User: What surface of the target does this binder cover? The target is a putative redox protein from Gammaproteobacteria, annotated as a regulator of disulfide bond formation, and the binder is an antibody Fv.

Target: MSKDNANYDLDARNLRCPLPLLKTKMMLSSMKDREILKVVATDSGSYRDIPAFIKSSVHNLISVIFYEDTHEYEFLIEKKDIDNS

Starting design: VH: DVQLQESGPSLVKPSQTLSLTCSVTGDSVSSGHWSWIRKFPGNRLEYMGYVTDRGSVNYNPSLKSRISITRDTSKNQYYLDLNSVTTEDTATYYCANGNGDYWGQGTLVTVSA VL: DIVLTQSPATLSVTPGNSVSLSCRASQSDGVLIHWYQQKSHESPRLLIKYDKNRDSGIPSRFSGSGSGTDFTLSINSVETEDFGMYFCQQVLIHRRTFGGGTKLEIK

Predicted complex (target, then binder):
């Protein structure tokens, strides 16, 4: 990812599954098409759950970074509207 | 537009350290993550690792004892050091941004006595 | 570690025909797949990221699909510029391994 230009940040550190995923879903539902959400989580379950949710949705996963020293997972997600046009 | 350019020696002797530089223009190594990949003779690609915007690293476990990836944000460069090379490290080395959108042209490094 | 097995190793096709390239992961846990094209004397070019998302500027004849352990790159109506090597890559933070590649060549 060349520039981190997220419209919204969700700090989900120190939250356990399912909270990081649930908060991600809630945030995306309130966002406009093409807006960018950055999610940071520490729960290892979220590392699997958030990408899996995005893959089954219309939204785009832009990047996944792991920070080994702080044990943080960062997801950059593009909101996409459900649009049949 | 983002550009990456590898530089360094094309010939390294066994047991020495292979050192390469990636110069980045059009983006900052202070954001995102930045990777090294190599291609062996025979078209086999190997992901070597990346350095993040915070300076933390993630390495391929097979290389973890020999590899170092560092950066210099003032020069907008990041580096590969691979210690104790053998002829099996002969490959074309690429730098790329972490998402794989942009790659350097690659540099062939031959390890030979 | 996750092993990615690409098949076939070589695929001969007449331009205009459609093809599917296979990438199979040795385990299903946490697998995310990128697909790259590499032509002779060029650097790899990202085609598909995170299983199905076409990268910017990639023609719509390229598509990615699959889940679990089985992933597919489809090329509808192959064009002469499409010949070359295709690689899948597992893009987990610690396991960003590549498959062995499929060579797409003219029949």
């Amino acid at each position: 990812m060349s520039k981190d230009n997220a419209n919204y940040d969700l700090d989900a550190r120190n939250l356990r599954c399912p909270l990081p995923l649930l908060k991600t879903k809630m945030m995306l539902s309130s966002m406009k098409d093409r807006e960018i959400l950055k999610v940071v989580a520490t729960d290892s379950g979220s590392y699997r759950d958030i990408p899996a949710f995005i893959k089954s949705s219309v939204h785009n996963l832009i990047s996944v970074i792991f920070y080994e020293d702080t044990h943080e997972y960062e997801f950059l997600i593009e909101k996409k509207d459900i649009d049949n046009s | 537009d983002v550009q990456l350019q590898e530089s360094g020696p094309s010939l390294v002797k066994p047991s020495q350290t292979l050192s390469l530089t990636c110069s980045v223009t059009g983006d900052s190594v202070s954001s995102g993550h930045w990777s090294w990949i190599r291609k062996f003779p025979g078209n086999r690609l190997e992901y070597m690792g990346y350095v993040t915007d915070r300076g933390s690293v993630n390495y391929n476990p097979s290389l973890k004892s020999r590899i170092s990836i560092t950066r210099d944000t003032s020069k907008n460069q990041y580096y590969l050091d691979l210690n104790s090379v053998t002829t099996e490290d002969t490959a074309t080395y690429y730098c790329a941004n972490g998402n794989g959108d942009y790659w350097g042209q690659g540099t062939l490094v031959t390890v030979s006595a | 570690d996750i092993v990615l097995t690409q098949s076939p190793a070589t695929l001969s096709v007449t331009p205009g025909n459609s093809v599917s390239l296979s990438c199979r992961a040795s385990q299903s846990d946490g697998v995310l797949i990128h697909w790259y094209q590499q032509k002779s004397h060029e650097s790899p070019r990202l085609l598909i990221k995170y299983d199905k998302n076409r990268d910017s500027g990639i023609p719509s004849r390229f598509s990615g699909s699959g889940s679990g352990t089985d992933f597919t790159l489809s090329i509808n109506s192959v064009e002469t510029e499409d010949f070359g090597m295709y690689f899948c890559q597992q893009v987990l933070i610690h396991r960003r391994t590549f498959g062995g590649g499929t060579k797409l060549e003219i029949k």

Advisor: It covers a helix bearing Tyr47, Arg48, Pro51 and Lys55, the strand from Leu61 to Tyr67, and nearby Glu68 and Glu72. Binder residues carry H: or L: for heavy or light chain, target residues have no prefix, and numbering is sequential along each chain. All structures and outcomes here are computed, with no laboratory measurement behind them.

User: What does L:K52W do?

Advisor: It scores below the starting design. In CDR-L2, L:Lys52 only grazes Lys55, Ser57 and His59. Tryptophan rests against Lys55 and two hydrogen bonds appear nearby, but L:Leu32 loses its own packing on Lys55, possibly displaced by the ring.

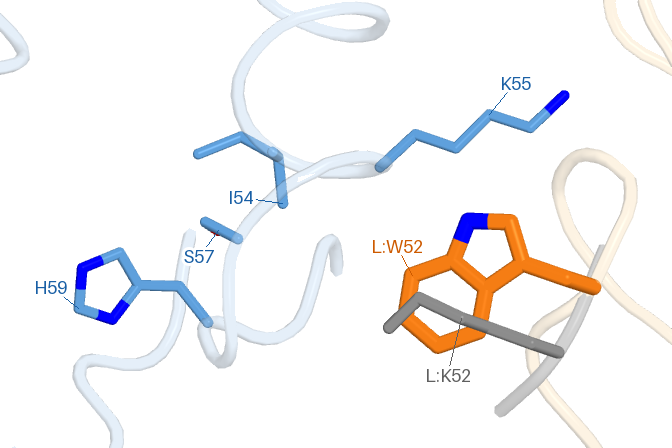
L:K52W beside Ile54, Lys55, Ser57 and His59, with the old side chain gray, the new one orange and target residues blue. The close-ups each come from a single predicted structure, whose polar contacts are dashed; a bond that most other predictions lack is treated as absent in the text.

User: And H:H33K, in CDR-H1?

Advisor: The calculation disfavors it. Lysine keeps the histidine's packing on Ile65 and adds a hydrogen bond to the Val64 backbone, while L:Arg96 loses its bond there. The two positive side chains may compete for one site.

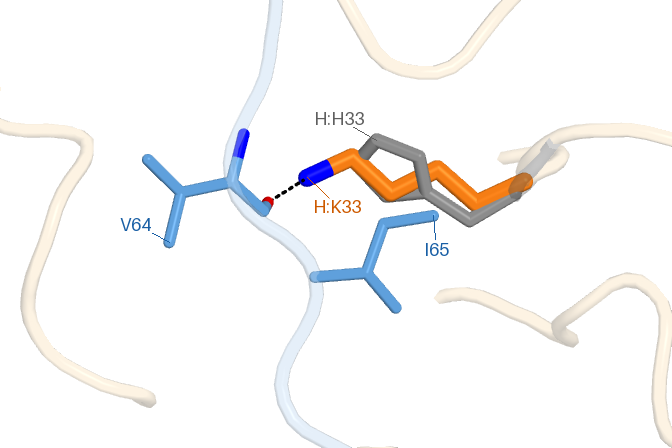
H:H33K with Val64 and Ile65.

User: How does H:T52L fare?

Advisor: It is a poorer predicted binder. Both threonine and leucine lie against Ile65 and Tyr67 from CDR-H2. Three hydrogen bonds appear elsewhere, but L:Leu32 comes off Pro51, so the extra bulk may disturb the overall fit.

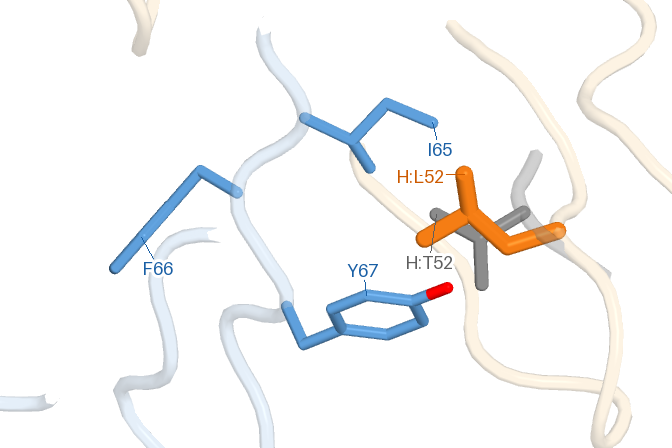
H:T52L with Ile65, Phe66 and Tyr67.

User: What about H:S31E, H:R54I and H:N97V together?

Advisor: That design scores far below the start. Isoleucine still touches Tyr67 but cannot replace the salt bridge from H:Arg54 to Glu72. Position H:31 only brushes Ser2, and H:97 has no lasting contact either way. The lost bridge is a plausible cause, though no mutation is isolated.

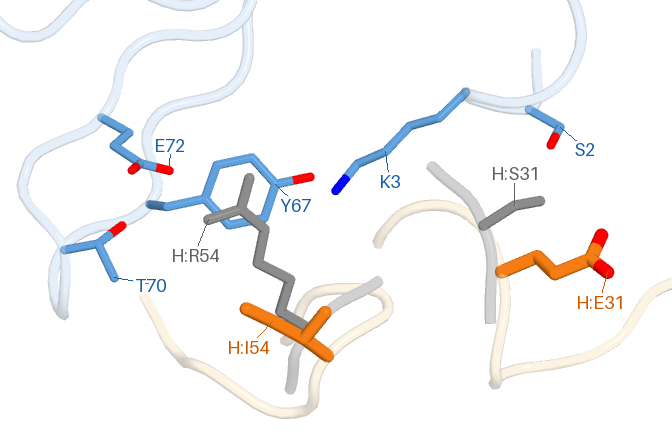
H:R54I and H:S31E with Ser2, Lys3, Tyr67, Thr70 and Glu72.

User: And H:S31N, H:V57P and L:L32K?

Advisor: These are strongly disfavored, and the complex cannot be modelled reliably, so the new contacts are unknown. H:Ser31 and H:Val57 are peripheral, whereas L:Leu32 packs on Pro51 and Lys55. Lysine there could repel Lys55, and proline could distort CDR-H2.

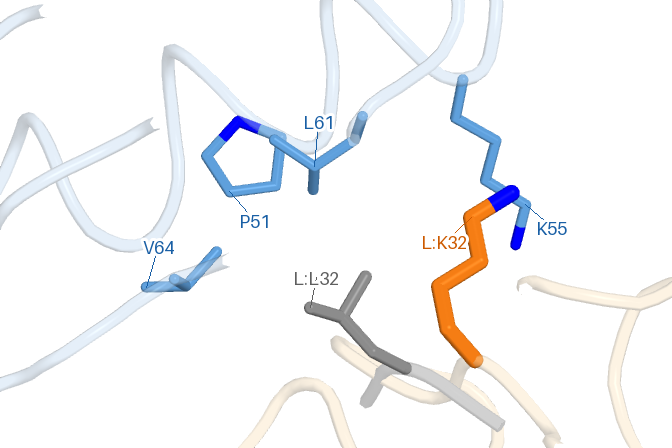
L:L32K with Pro51, Lys55, Leu61 and Val64.

User: What happens with L:K52L?

Advisor: It scores below the starting design. Like tryptophan, leucine turns a glancing contact into packing on Lys55, and again L:Leu32 loses that contact. This suggests a hydrophobic side chain here takes over a neighbor's place.

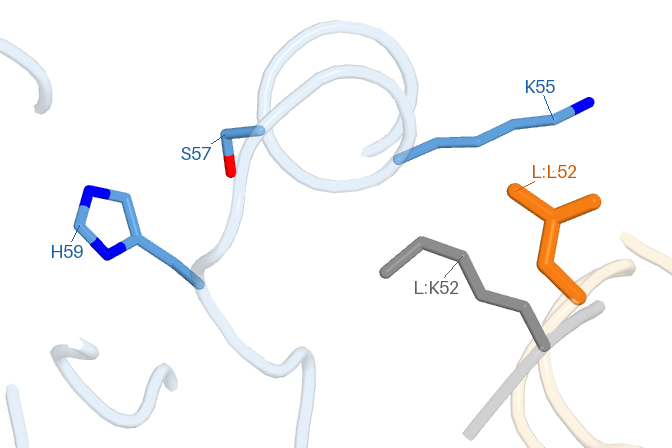
L:K52L with Lys55, Ser57 and His59.

User: How about H:D53Y, L:D29Y and L:Y50R?

Advisor: The result is a far poorer predicted binder, with no dependable placement on the target. Originally H:Asp53 hydrogen-bonds to Tyr67, L:Asp29 pairs with Arg48, and L:Tyr50 lies along Leu61 to Val64, bonding to the Val64 backbone. Three contact points change at once, so the blame cannot be divided.

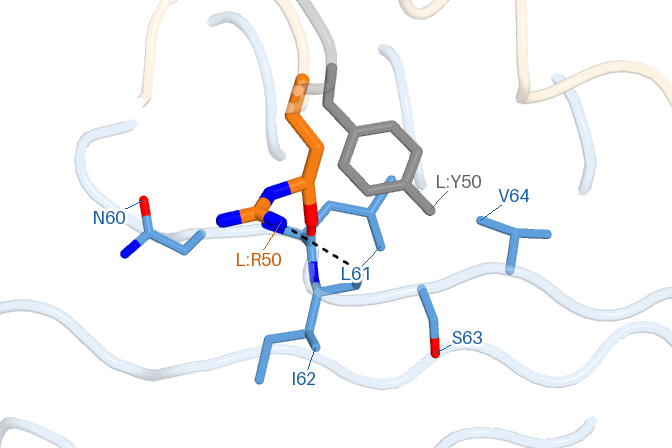
L:Y50R with Asn60, Leu61, Ile62, Ser63 and Val64.

User: What does L:V31L do in CDR-L1?

Advisor: The calculation favors it, and it becomes the working design. Valine hardly reaches Lys55; with leucine, the backbone at L:31 hydrogen-bonds to it. L:Lys52 also bonds to the Lys55 backbone, though that occurs in some poorer designs too. Leucine may help by adjusting how the loop sits.

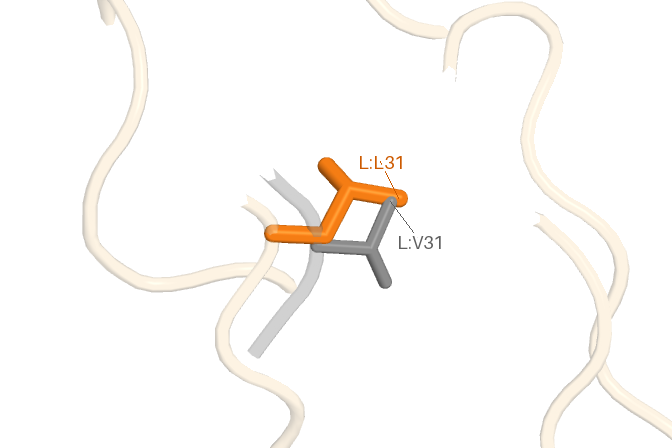
L:V31L, with no target residue close enough to be drawn.

User: What if L:G30D, L:N53T and L:I93G are added?

Advisor: The design scores below the working design. Aspartate gains a salt bridge to Arg48, but threonine drops a faint contact with Asn60, and glycine swaps the isoleucine's packing on Tyr47 for a backbone hydrogen bond. H:Thr52 also leaves Ile65. Lost packing may outweigh the new charge pair.

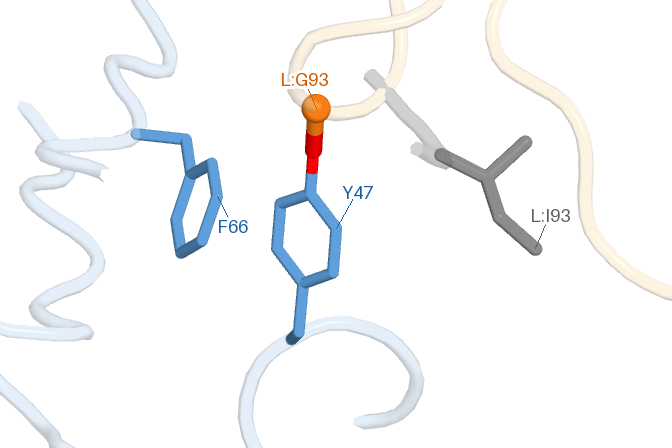
L:I93G with Tyr47 and Phe66.

User: And H:D27Q alone?

Advisor: It is disfavored by the calculation. H:Asp27, in CDR-H1, skims Met1, Ser2 and Lys3, while glutamine makes no consistent contact. Attraction to the positive amino terminus may matter, but such faint contacts explain little.

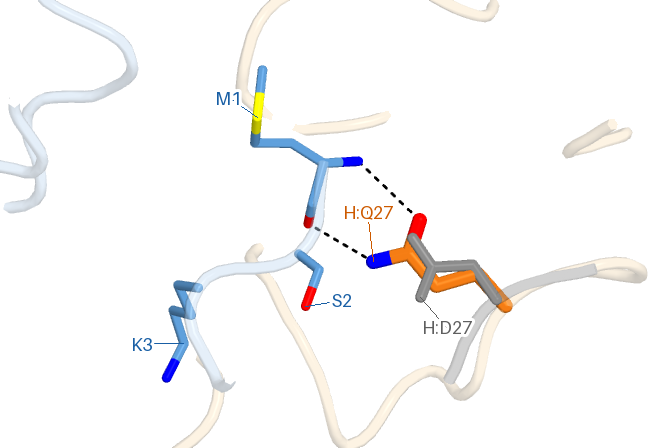
H:D27Q with Met1, Ser2 and Lys3.

User: What comes of H:D53R, H:R54M and L:N53T?

Advisor: This scores far below the working design. H:Arg53 keeps the hydrogen bond to Tyr67 and gains salt bridges to Asp4 and Glu74, but sits near the like charge of Lys38. Methionine retains Tyr67 packing and gives up Glu72, H:Thr52 leaves Ile65, and L:53 stays marginal. The new bridges apparently do not offset these costs.

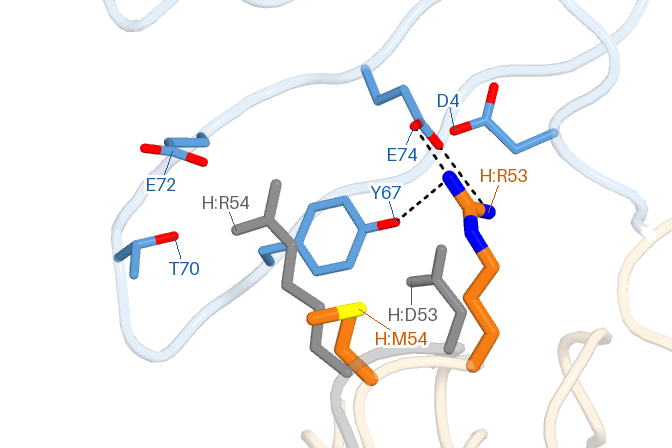
H:D53R and H:R54M with Asp4, Tyr67, Thr70, Glu72 and Glu74.

User: What about H:N58S, H:G98Y and H:N99H?

Advisor: Together they give a better predicted binder, which becomes the working design. Serine packs against Glu68 and hydrogen-bonds to it, where asparagine barely reached. In CDR-H3, tyrosine replaces a glycine with no stable contact, covering Ile65 and bonding to the Val64 backbone. Histidine also meets Ile65, whereas H:Asn99 touched Ser63.

The binder shifts, losing the salt bridges from H:Lys64 to Glu68 and from L:Asp29 to Arg48. Fuller coverage of the strand may compensate, but no single mutation can be credited.

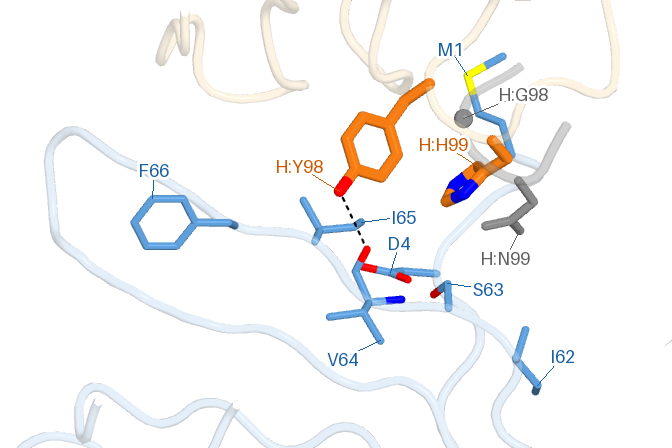
H:N99H and H:G98Y with Met1, Asp4 and Ile62 through Phe66.

User: How do H:D27E, H:R54G and H:S56T compare?

Advisor: They score below the working design. Glycine gives up both Tyr67 packing and the Glu72 bridge. Threonine still touches Asp69 but lacks the hydrogen bond H:Ser56 makes to it, and H:27 stays marginal. Either loss in CDR-H2 could contribute.

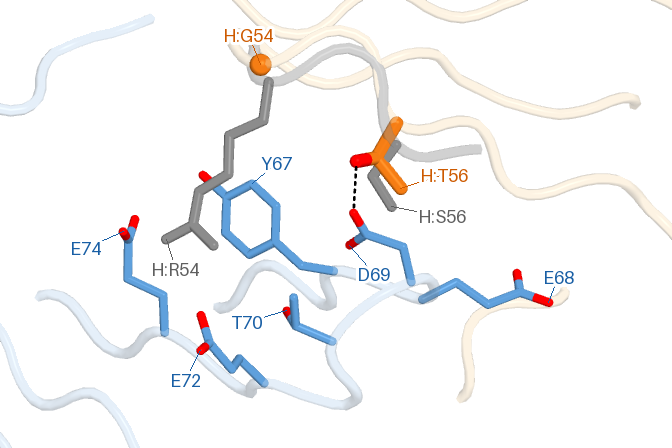
H:S56T and H:R54G with Tyr67, Glu68, Asp69, Thr70, Glu72 and Glu74.

User: And H:Y50R?

Advisor: The calculation disfavors it. Arginine preserves the tyrosine's hydrogen bond to the Phe66 backbone, yet H:Ser58 loses its packing on Glu68 and H:Tyr98 its bond to Val64. The aromatic ring may hold these neighbors in position.

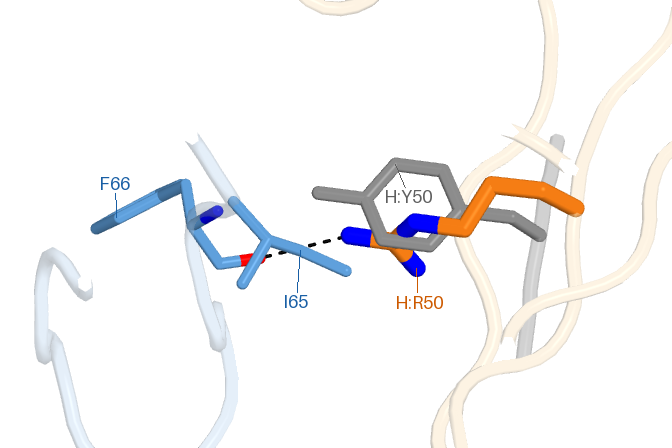
H:Y50R with Ile65 and Phe66.

User: What does L:R54L change?

Advisor: It scores about level with the working design and is not kept. Neither side chain at this CDR-L2 position engages the target steadily. H:His99 loses its packing on Ile65, with no clear effect.

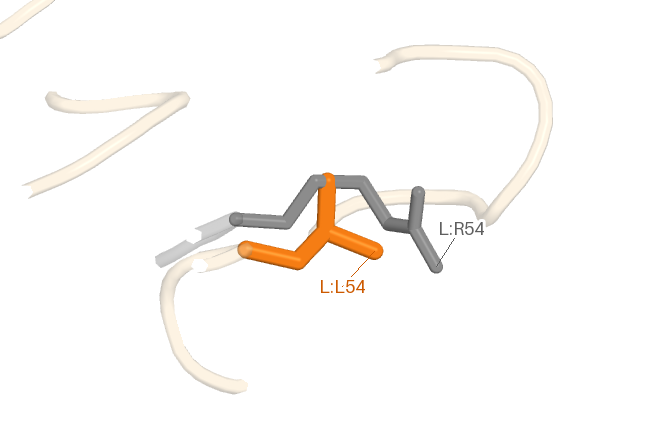
L:R54L, with no target residue near enough to show.

User: Which design is best overall?

Advisor: The one carrying L:V31L, H:N58S, H:G98Y and H:N99H. It is a far better predicted binder than the start, and its interface is modelled with confidence.

Final design: VH: DVQLQESGPSLVKPSQTLSLTCSVTGDSVSSGHWSWIRKFPGNRLEYMGYVTDRGSVSYNPSLKSRISITRDTSKNQYYLDLNSVTTEDTATYYCANYHGDYWGQGTLVTVSA VL: DIVLTQSPATLSVTPGNSVSLSCRASQSDGLLIHWYQQKSHESPRLLIKYDKNRDSGIPSRFSGSGSGTDFTLSINSVETEDFGMYFCQQVLIHRRTFGGGTKLEIK

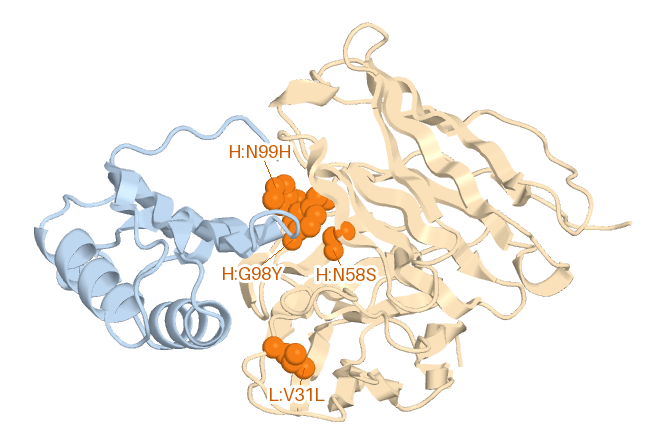
The whole final complex, with the target pale blue, the binder pale orange and side chains that differ from the start as orange spheres.

User: So what does this target want from a binder?

Advisor: The predictions favor rings along the exposed strand, especially tyrosines, which can both pack and hydrogen-bond. L:Tyr50 and H:Tyr98 bond to the Val64 backbone and H:Tyr50 to that of Phe66, while H:His33, H:Tyr98 and H:His99 cover Ile65.

Around Tyr67 and its acidic neighbors, the favored design is polar: a compact H:Thr52, H:Asp53 bonding to Tyr67, H:Arg54 pairing with Glu72, and serines at H:56 and H:58 for Asp69 and Glu68. On the helix, it has leucines at L:32 and L:92 for packing, L:Leu31 with its backbone toward Lys55, and L:Asp51 to meet that lysine's charge.

The predictions argue against hydrophobic replacements at L:52, leucine at H:52, and long positive side chains at H:33 or H:50. Every design lacking H:Arg54 also scores lower, though always alongside other mutations. Above all, avoid judging a new contact alone, since it often comes at the cost of a neighbor's.